Improving a nanobody against the RNA polymerase subunit RPABC3

The target is RPABC3 from Nosematidae, a subunit shared by RNA polymerases I, II and III. The binder is a 125-residue nanobody. All structures and binding effects described here are computed, not measured.

Target sequence: MILLNKKMVVSDIDKEGKLYSNVSRAYLKADDSTEIVLDYHSILLRISKDDVLYLQLFEGEEKVECEYQMNGMVYKIEDLDGRVEVWISFGGLLMIQKIAKDQIVGLNDRSRVSLAISKV

Starting nanobody: QVQLVESGGGVVQPGRSLRLSCAASGSISGIEKMGWYRQAPGKQRELVASINRSFDLTNYADSVKGRFTISRDNSKNTMYLQMNSLKPEDTAVYYCYAIQYPTYPGRPGRLYDYWGQGTQVTVSS

The two are predicted to dock like this:
């Protein structure tokens, strides 16, 4: 089941510094006010501010054609102010997604998910 | 291993203001969200306001929007709640909370929740 299928713009990278040389934090925004904070392996995915990314978030662990894929699990879902905040861990790397409530259907705590990323 | 210390509670008349502070100390790396919950007598704890570290995103309960403002001073690891136009229904114990996710590549992540001891806010004539 596809949970997210969006073009997003990199608004910033590592704006609060880095803890590890091979891990970066990307800040992503979409036209519909969706926001993502994503920790990723910076050696395996090379991106810069203002890049446009195509993100697919889906249930399961199937390998798909993309430039970068991580498998993970949903840790926390919070309903805040008419929006939903979803916390996902990809093998210790955090993703936080803030998205409109009506764009998240069928996602549950402990769901196994994959994130696939390609540069546009 | 995060300690949260609240301050700024008290007794005030309706329409007045208070400012709450919450200082975080200890192993504070990886705190991703801080916020305030409140609990009135006989009621469940409810979210008042929260702020994410990375997004500069604030969330407010509908009952406090336009009256309360949450902010964070990262240089002091301190969060503030400015409470204006206080009403008797704002009377509660206010708890600071924090959510920590210490990112570490190559091992499973874990969320940690921390709570302060609470500070009383009383709004009465």
């Amino acid at each position: 089941m596809i949970l997210l299928n969006k073009k997003m713009v990199v608004s910033d990278i590592d704006k609060e510094g880095k803890l590890y040389s091979n891990v970066s934090r990307a800040y992503l925004k979409a036209d519909d006010s969706t926001e993502i904070v994503l920790d990723y392996h910076s050696i395996l995915l090379r991106i810069s501010k203002d890049d446009v990314l195509y993100l697919q978030l889906f249930e399961g662990e199937e390998k798909v054609e993309c430039e970068y894929q991580m498998n993970g699990m949903v840790y926390k879902i919070e309903d805040l102010d008419g929006r939903v905040e979803v916390w996902i861990s990809f093998g210790g790397l955090l993703m936080i997604q803030k998205i409109a409530k009506d764009q998240i259907v069928g996602l549950n705590d402990r769901s196994r998910v994959s994130l696939a990323i390609s540069k546009v | 291993q995060v300690q949260l210390v609240e301050s700024g509670g008290g007794v005030v008349q309706p329409g007045r203001s208070l400012r709450l502070s919450c200082a975080a100390s200890g192993s504070i790396s990886g705190i991703e969200k801080m916020g305030w919950y409140r609990q009135a007598p006989g009621k469940q704890r409810e979210l008042v306001a929260s702020i994410n570290r990375s997004f500069d995103l604030t969330n407010y309960a509908d009952s406090v929007k336009g009256r309360f403002t949450i902010s964070r001073d990262n240089s002091k690891n301190t969060m503030y709640l400015q409470m204006n136009s206080l009403k008797p229904e704002d009377t509660a114990v206010y708890y600071c909370y924090a959510i920590q996710y210490p990112t570490y590549p190559g091992r499973p992540g874990r969320l940690y929740d921390y709570w302060g001891q609470g500070t009383q806010v009383t709004v009465s004539s």

Residues are numbered sequentially along each chain, not by an antibody scheme. The starting design lies across the target's β-strands and neighboring loops. In CDR1, E32 forms a salt bridge with target R25, and K33 with target E78 and E85. In CDR2, F55 and L57 rest on the strands around target E35. In CDR3, I99 and L111 cover target K76 and W87, while Y101 sits between target Y75 and L94. Each candidate is made from, and compared with, the best design so far, called the parent.

1. Applied to the starting design, Y101L, T103V and Y104G are predicted to strongly disfavor binding. These CDR3 mutations remove the hydroxyls through which Y101 and T103 can hydrogen-bond to target S89 and D39, along with the lightly engaged Y104 ring. No reliable pose emerges, so blaming the lost bonds is an inference.

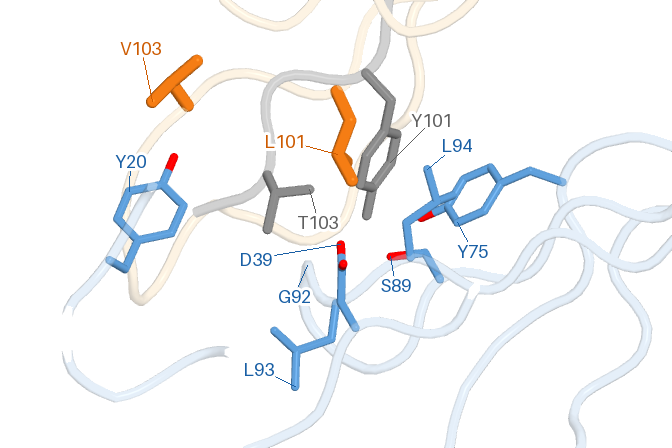
Y101L and T103V near target D39, Y75 and S89, with old side chains gray, new ones orange and target residues blue. These views use one predicted model apiece and draw its polar contacts as dashes; the description keeps to bonds found in a majority of the models.

2. With F55W, L57D and N59D in CDR2, predicted affinity falls sharply. In the parent, these positions touch target V37, I96, E35, K98 and L80. The candidate cannot be placed with confidence, but two new carboxylates plausibly suit this partly greasy, partly acidic surface poorly.

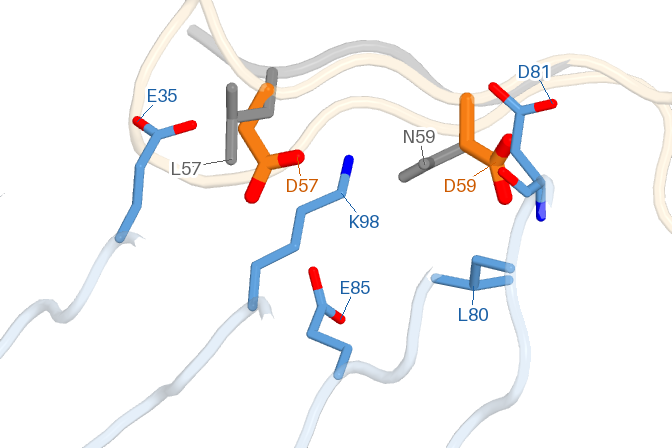
L57D and N59D laid onto the parent's pose, near target E35, L80 and K98.

3. For modelled binding, L57K is highly detrimental. The parent's leucine lies against target E35 and K98. Lysine might pair with the first but be repelled by the second, and it gives up a compact nonpolar shape. There is no dependable pose to confirm this.

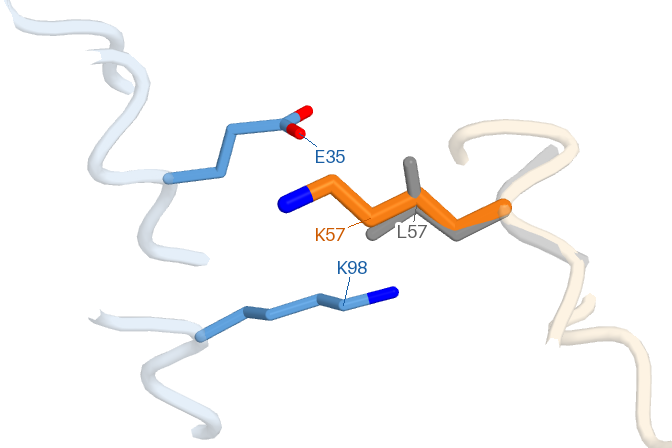
L57K laid onto the parent's pose, beside target E35 and K98.

4. The computed outcome of Y101D is a less stable complex. Tyrosine contacts target Y75 and L94 and hydrogen-bonds to S89 and the G92 backbone. Aspartate is probably too short and polar to replace it, though its placement is uncertain.

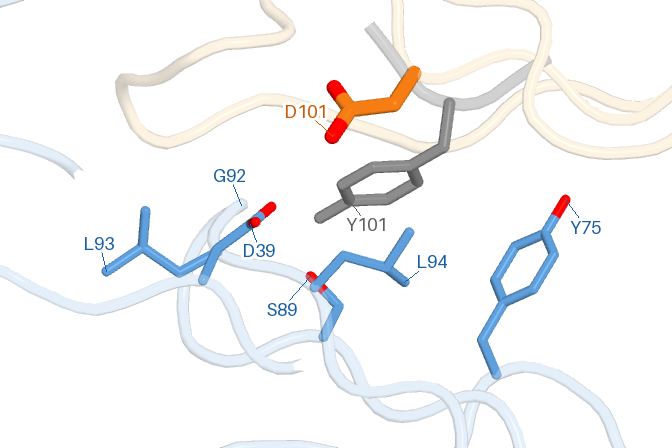
Y101D among target Y75, S89, G92 and L94.

5. Applied to the parent, N52G is predicted to favor binding. This CDR2 position loses its hydrogen bond to target E85, but contacts appear elsewhere: binder Y37 bonds to target E78, and binder L47 and D56 meet target L80 and Y27. Removing the side chain may let the nanobody settle more comfortably. N52G is carried forward.

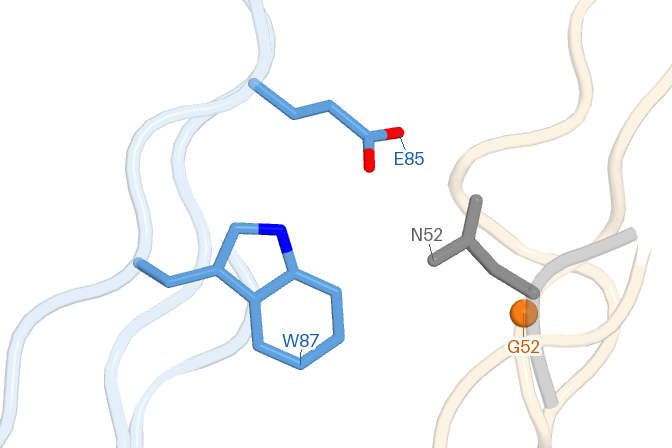
N52G near target E85 and W87.

6. The binder is next modified through S54D, and its predicted affinity rises. Serine here in CDR2 hydrogen-bonds to target E16 and Y27. Aspartate keeps the Y27 bond and adds a salt bridge to target R25. That gain apparently outweighs the salt bridges lost from binder R53 and D56 to target E16 and K15. S54D joins the parent.

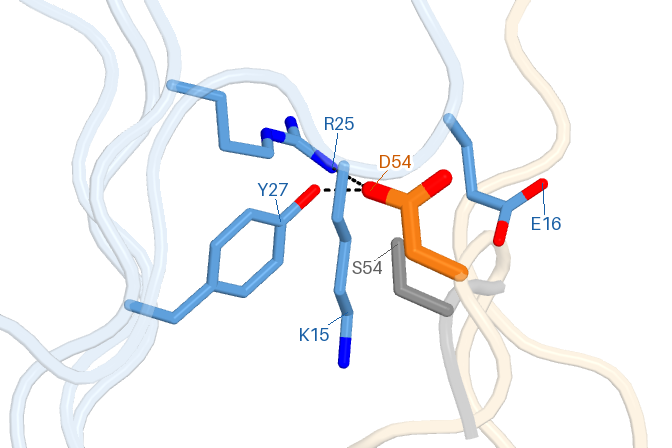
S54D with target K15, E16, R25 and Y27.

7. For predicted binding, the combination of L57I, Y101L and Y104I is very harmful. It reshapes the side chain lying on target V37 and I96, removes Y101's hydrogen-bonding group and takes a ring away from target Y20. With three mutations and no trustworthy pose, the cost cannot be apportioned.

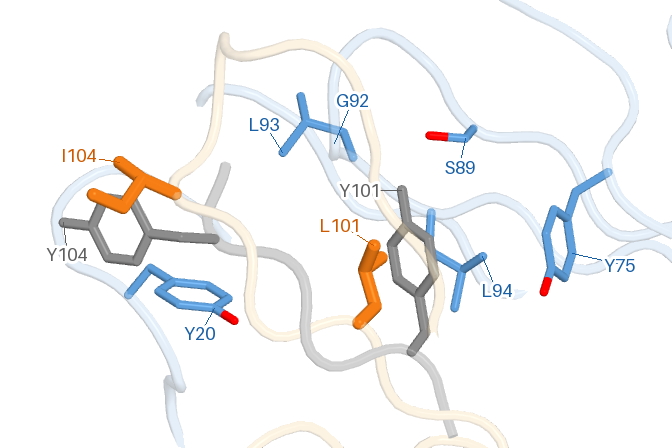
Y101L and Y104I near target Y20, Y75 and S89.

8. L57W destabilizes the modelled complex. Tryptophan retains leucine's contacts, reaches target I36 and hydrogen-bonds to target E85. However, binder D54 and F55 lose their packing against target E16, and binder D56 leaves target Y27. In this parent, the larger ring seems to gain at its neighbors' expense.

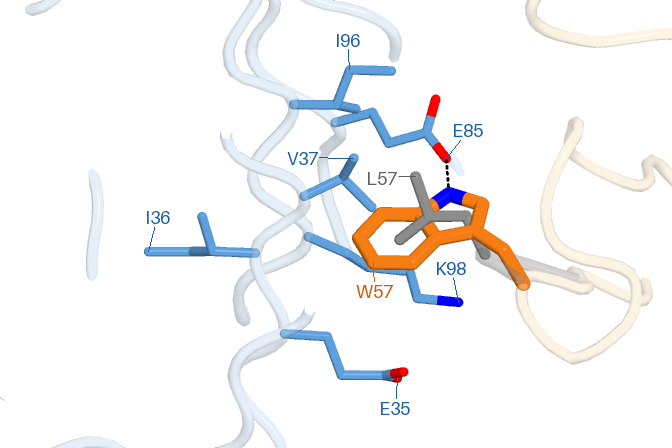
L57W among target E35, I36, V37, E85, I96 and K98.

9. Applied together, S29F and Y101I strongly disfavor computed binding. S29 in CDR1 has no lasting contact to lose, whereas isoleucine cannot reproduce Y101's hydrogen bonds to target S89 and G92. Position 101 is the likelier cause, although the pose is unresolved and neither mutation is isolated.

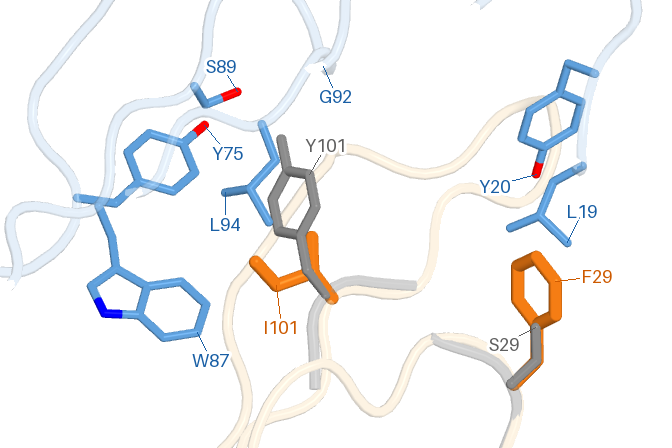
Y101I and S29F laid onto the parent's pose, with target L19, Y75 and S89.

10. With L111E in CDR3, expected affinity drops steeply. Leucine nestles against target Y75, K76 and W87. Glutamate forms a salt bridge with K76 but abandons both aromatic residues, the pose shifts, and binder K33 also loses target W87. The charge pair appears to be a poor trade for nonpolar packing.

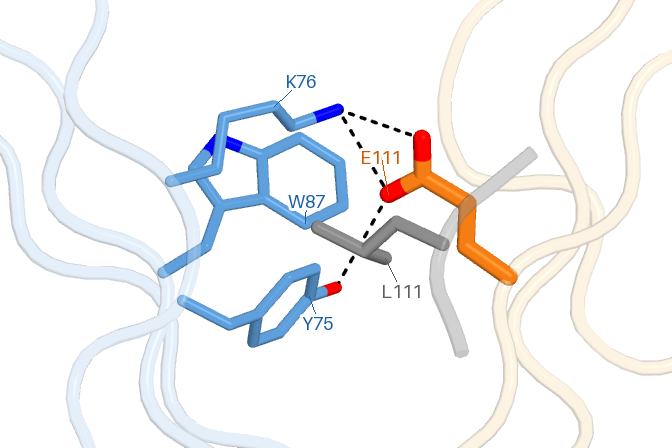
L111E beside target Y75, K76 and W87.

11. For modelled binding, D54S, Y101L and Y104G are severely detrimental. Serine gives up the salt bridge to target R25, and glycine only grazes target Y20. Leucine still touches target G92 and L94, but loses Y75 and the tyrosine's hydrogen bonds. Losses in both loops may contribute.

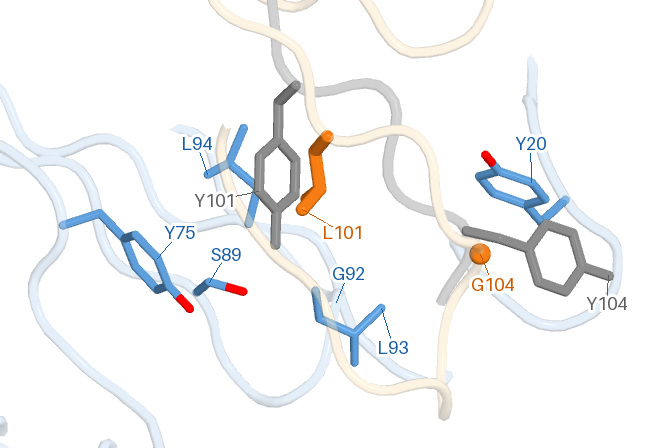
Y101L and Y104G near target Y20, Y75, G92 and L94.

12. The predicted result of Y97Q is a weaker complex. Y97, at the base of CDR3, only brushes target E78, and glutamine makes no persistent contact. The contacts do not explain this loss.

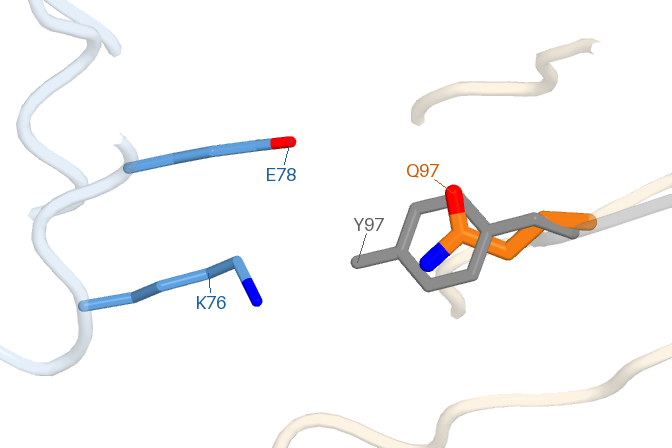
Y97Q near target K76 and E78.

13. Introduced into the parent, K33E, F55E and N59A are predicted to greatly disfavor binding. K33E puts a negative charge where lysine paired with target E78 and E85, F55E puts another by target E16, and N59A removes hydrogen bonds to target E85 and K98. Repulsion is a reasonable explanation, though no convincing pose is found.

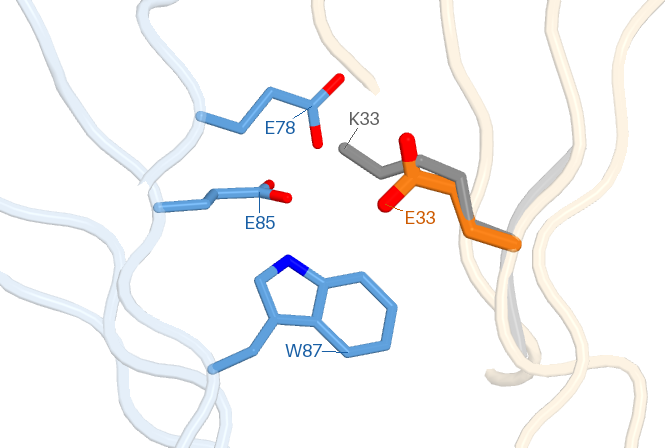
K33E laid onto the parent's pose, facing target E78, E85 and W87.

14. When the binder takes Y97D, its computed affinity falls sharply and its pose becomes uncertain. Aspartate could repel nearby target E78. Since neutral glutamine also does harm here, the tyrosine may additionally support the nanobody's own structure.

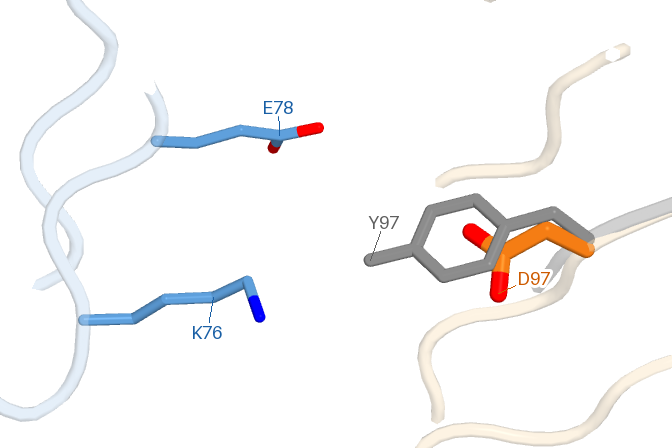
Y97D laid onto the parent's pose, near target K76 and E78.

15. For predicted binding, S29F with G106L is beneficial. F29 reaches target L19 from a previously idle position. In CDR3, L106 exchanges glycine's backbone hydrogen bond with target G91 for packing against target Y20, while binder Y104 moves from Y20 to bond with target D39. Covering the target's L19–Y20 loop with nonpolar groups probably helps, though neither mutation can be credited alone. Both are kept.

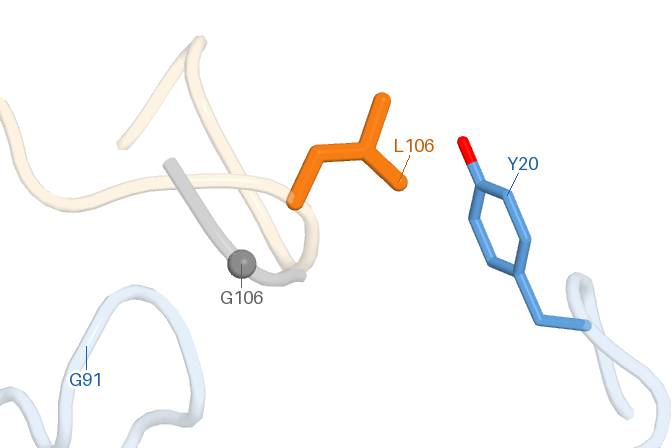
G106L with target Y20 and G91.

16. G52Y greatly destabilizes the computed complex. Where glycine had no stable contact, tyrosine bonds to target E85 and touches I96. Yet binder F55, D56 and L57 lose contacts with target E16, Y27 and E35, respectively, suggesting that the bulk displaces CDR2.

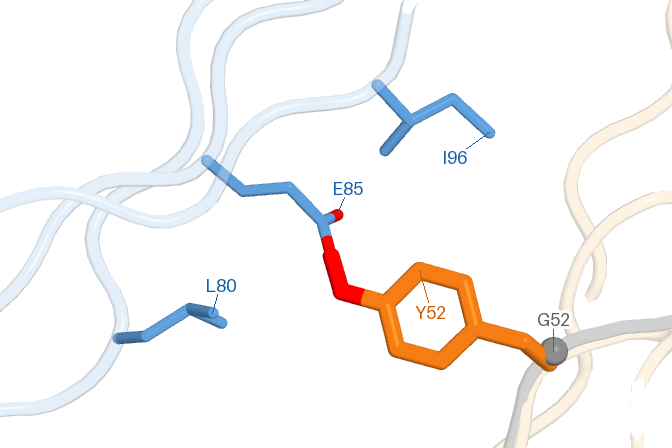
G52Y near target L80, E85 and I96.

17. Applied to the parent, G52Y, L57W and Y104N are together predicted to be about neutral. Y52 again bonds to target E85, W57 adds a hydrogen bond to target E35, and N104 trades tyrosine's contacts with target L19 and D39 for a backbone bond to G92. The latter two mutations jointly appear to offset the cost of G52Y. The parent stays unchanged.

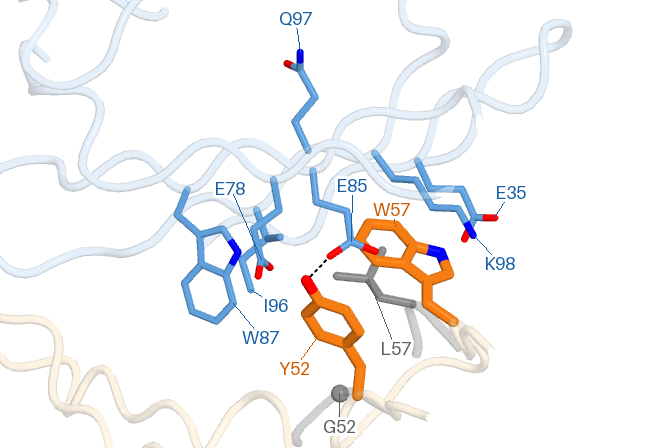
L57W and G52Y among target E35, E85, W87, I96 and K98.

18. Modified through L57W, I99Y and Y104N, the binder gains predicted affinity. W57 bonds to target E35 and spreads beyond leucine's footprint onto I36, E85 and Q97. Y99 preserves isoleucine's packing against target K76 and W87 while adding a hydrogen bond to E78, and N104 again bonds to the backbone of target G92. Because L57W alone hurt an earlier parent, its value probably depends on context. All three are kept.

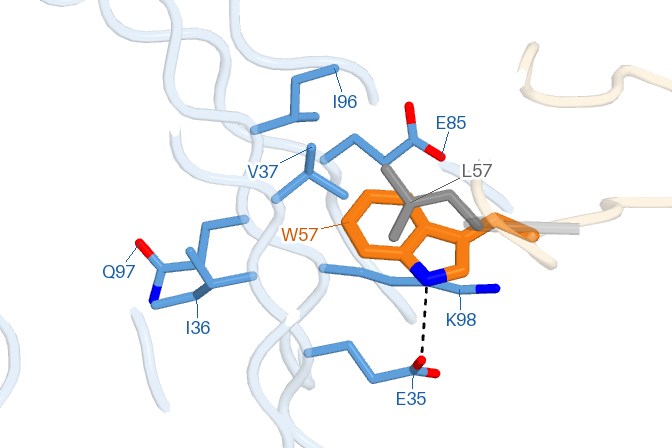
L57W against target E35, I36, V37, E85, I96, Q97 and K98.

The best design is candidate 18, which carries S29F, N52G, S54D, L57W, I99Y, Y104N and G106L. It is predicted to bind far better than the start, with a confidently modelled interface.

Final nanobody: QVQLVESGGGVVQPGRSLRLSCAASGSIFGIEKMGWYRQAPGKQRELVASIGRDFDWTNYADSVKGRFTISRDNSKNTMYLQMNSLKPEDTAVYYCYAYQYPTNPLRPGRLYDYWGQGTQVTVSS

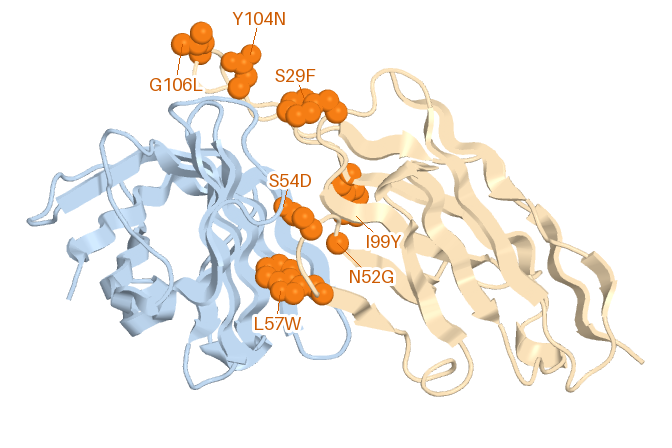
The final complex, with the target pale blue, the binder pale orange and side chains that differ from the start as orange spheres.

The predictions favor a binder that covers this target's strands with aromatic and nonpolar side chains and matches the charges around them. In CDR3, that means tyrosine at 101 for both packing and hydrogen bonds, leucine at 111 against target Y75 and W87, and tyrosine retained at 97. In the other loops, the preferred designs keep a positive residue at 33 facing target E78 and E85, acids at 32 and 54 facing target R25, and glycine at 52. Hydrophobic residues at 29 and 106 are favored as a pair, and W57, Y99 and N104 as a set. The predictions argue against charge at 57, 97, 101 or 111, against piling acids beside the target's glutamates, and against adding bulk to CDR2 in isolation, where new contacts can cost the neighbors theirs.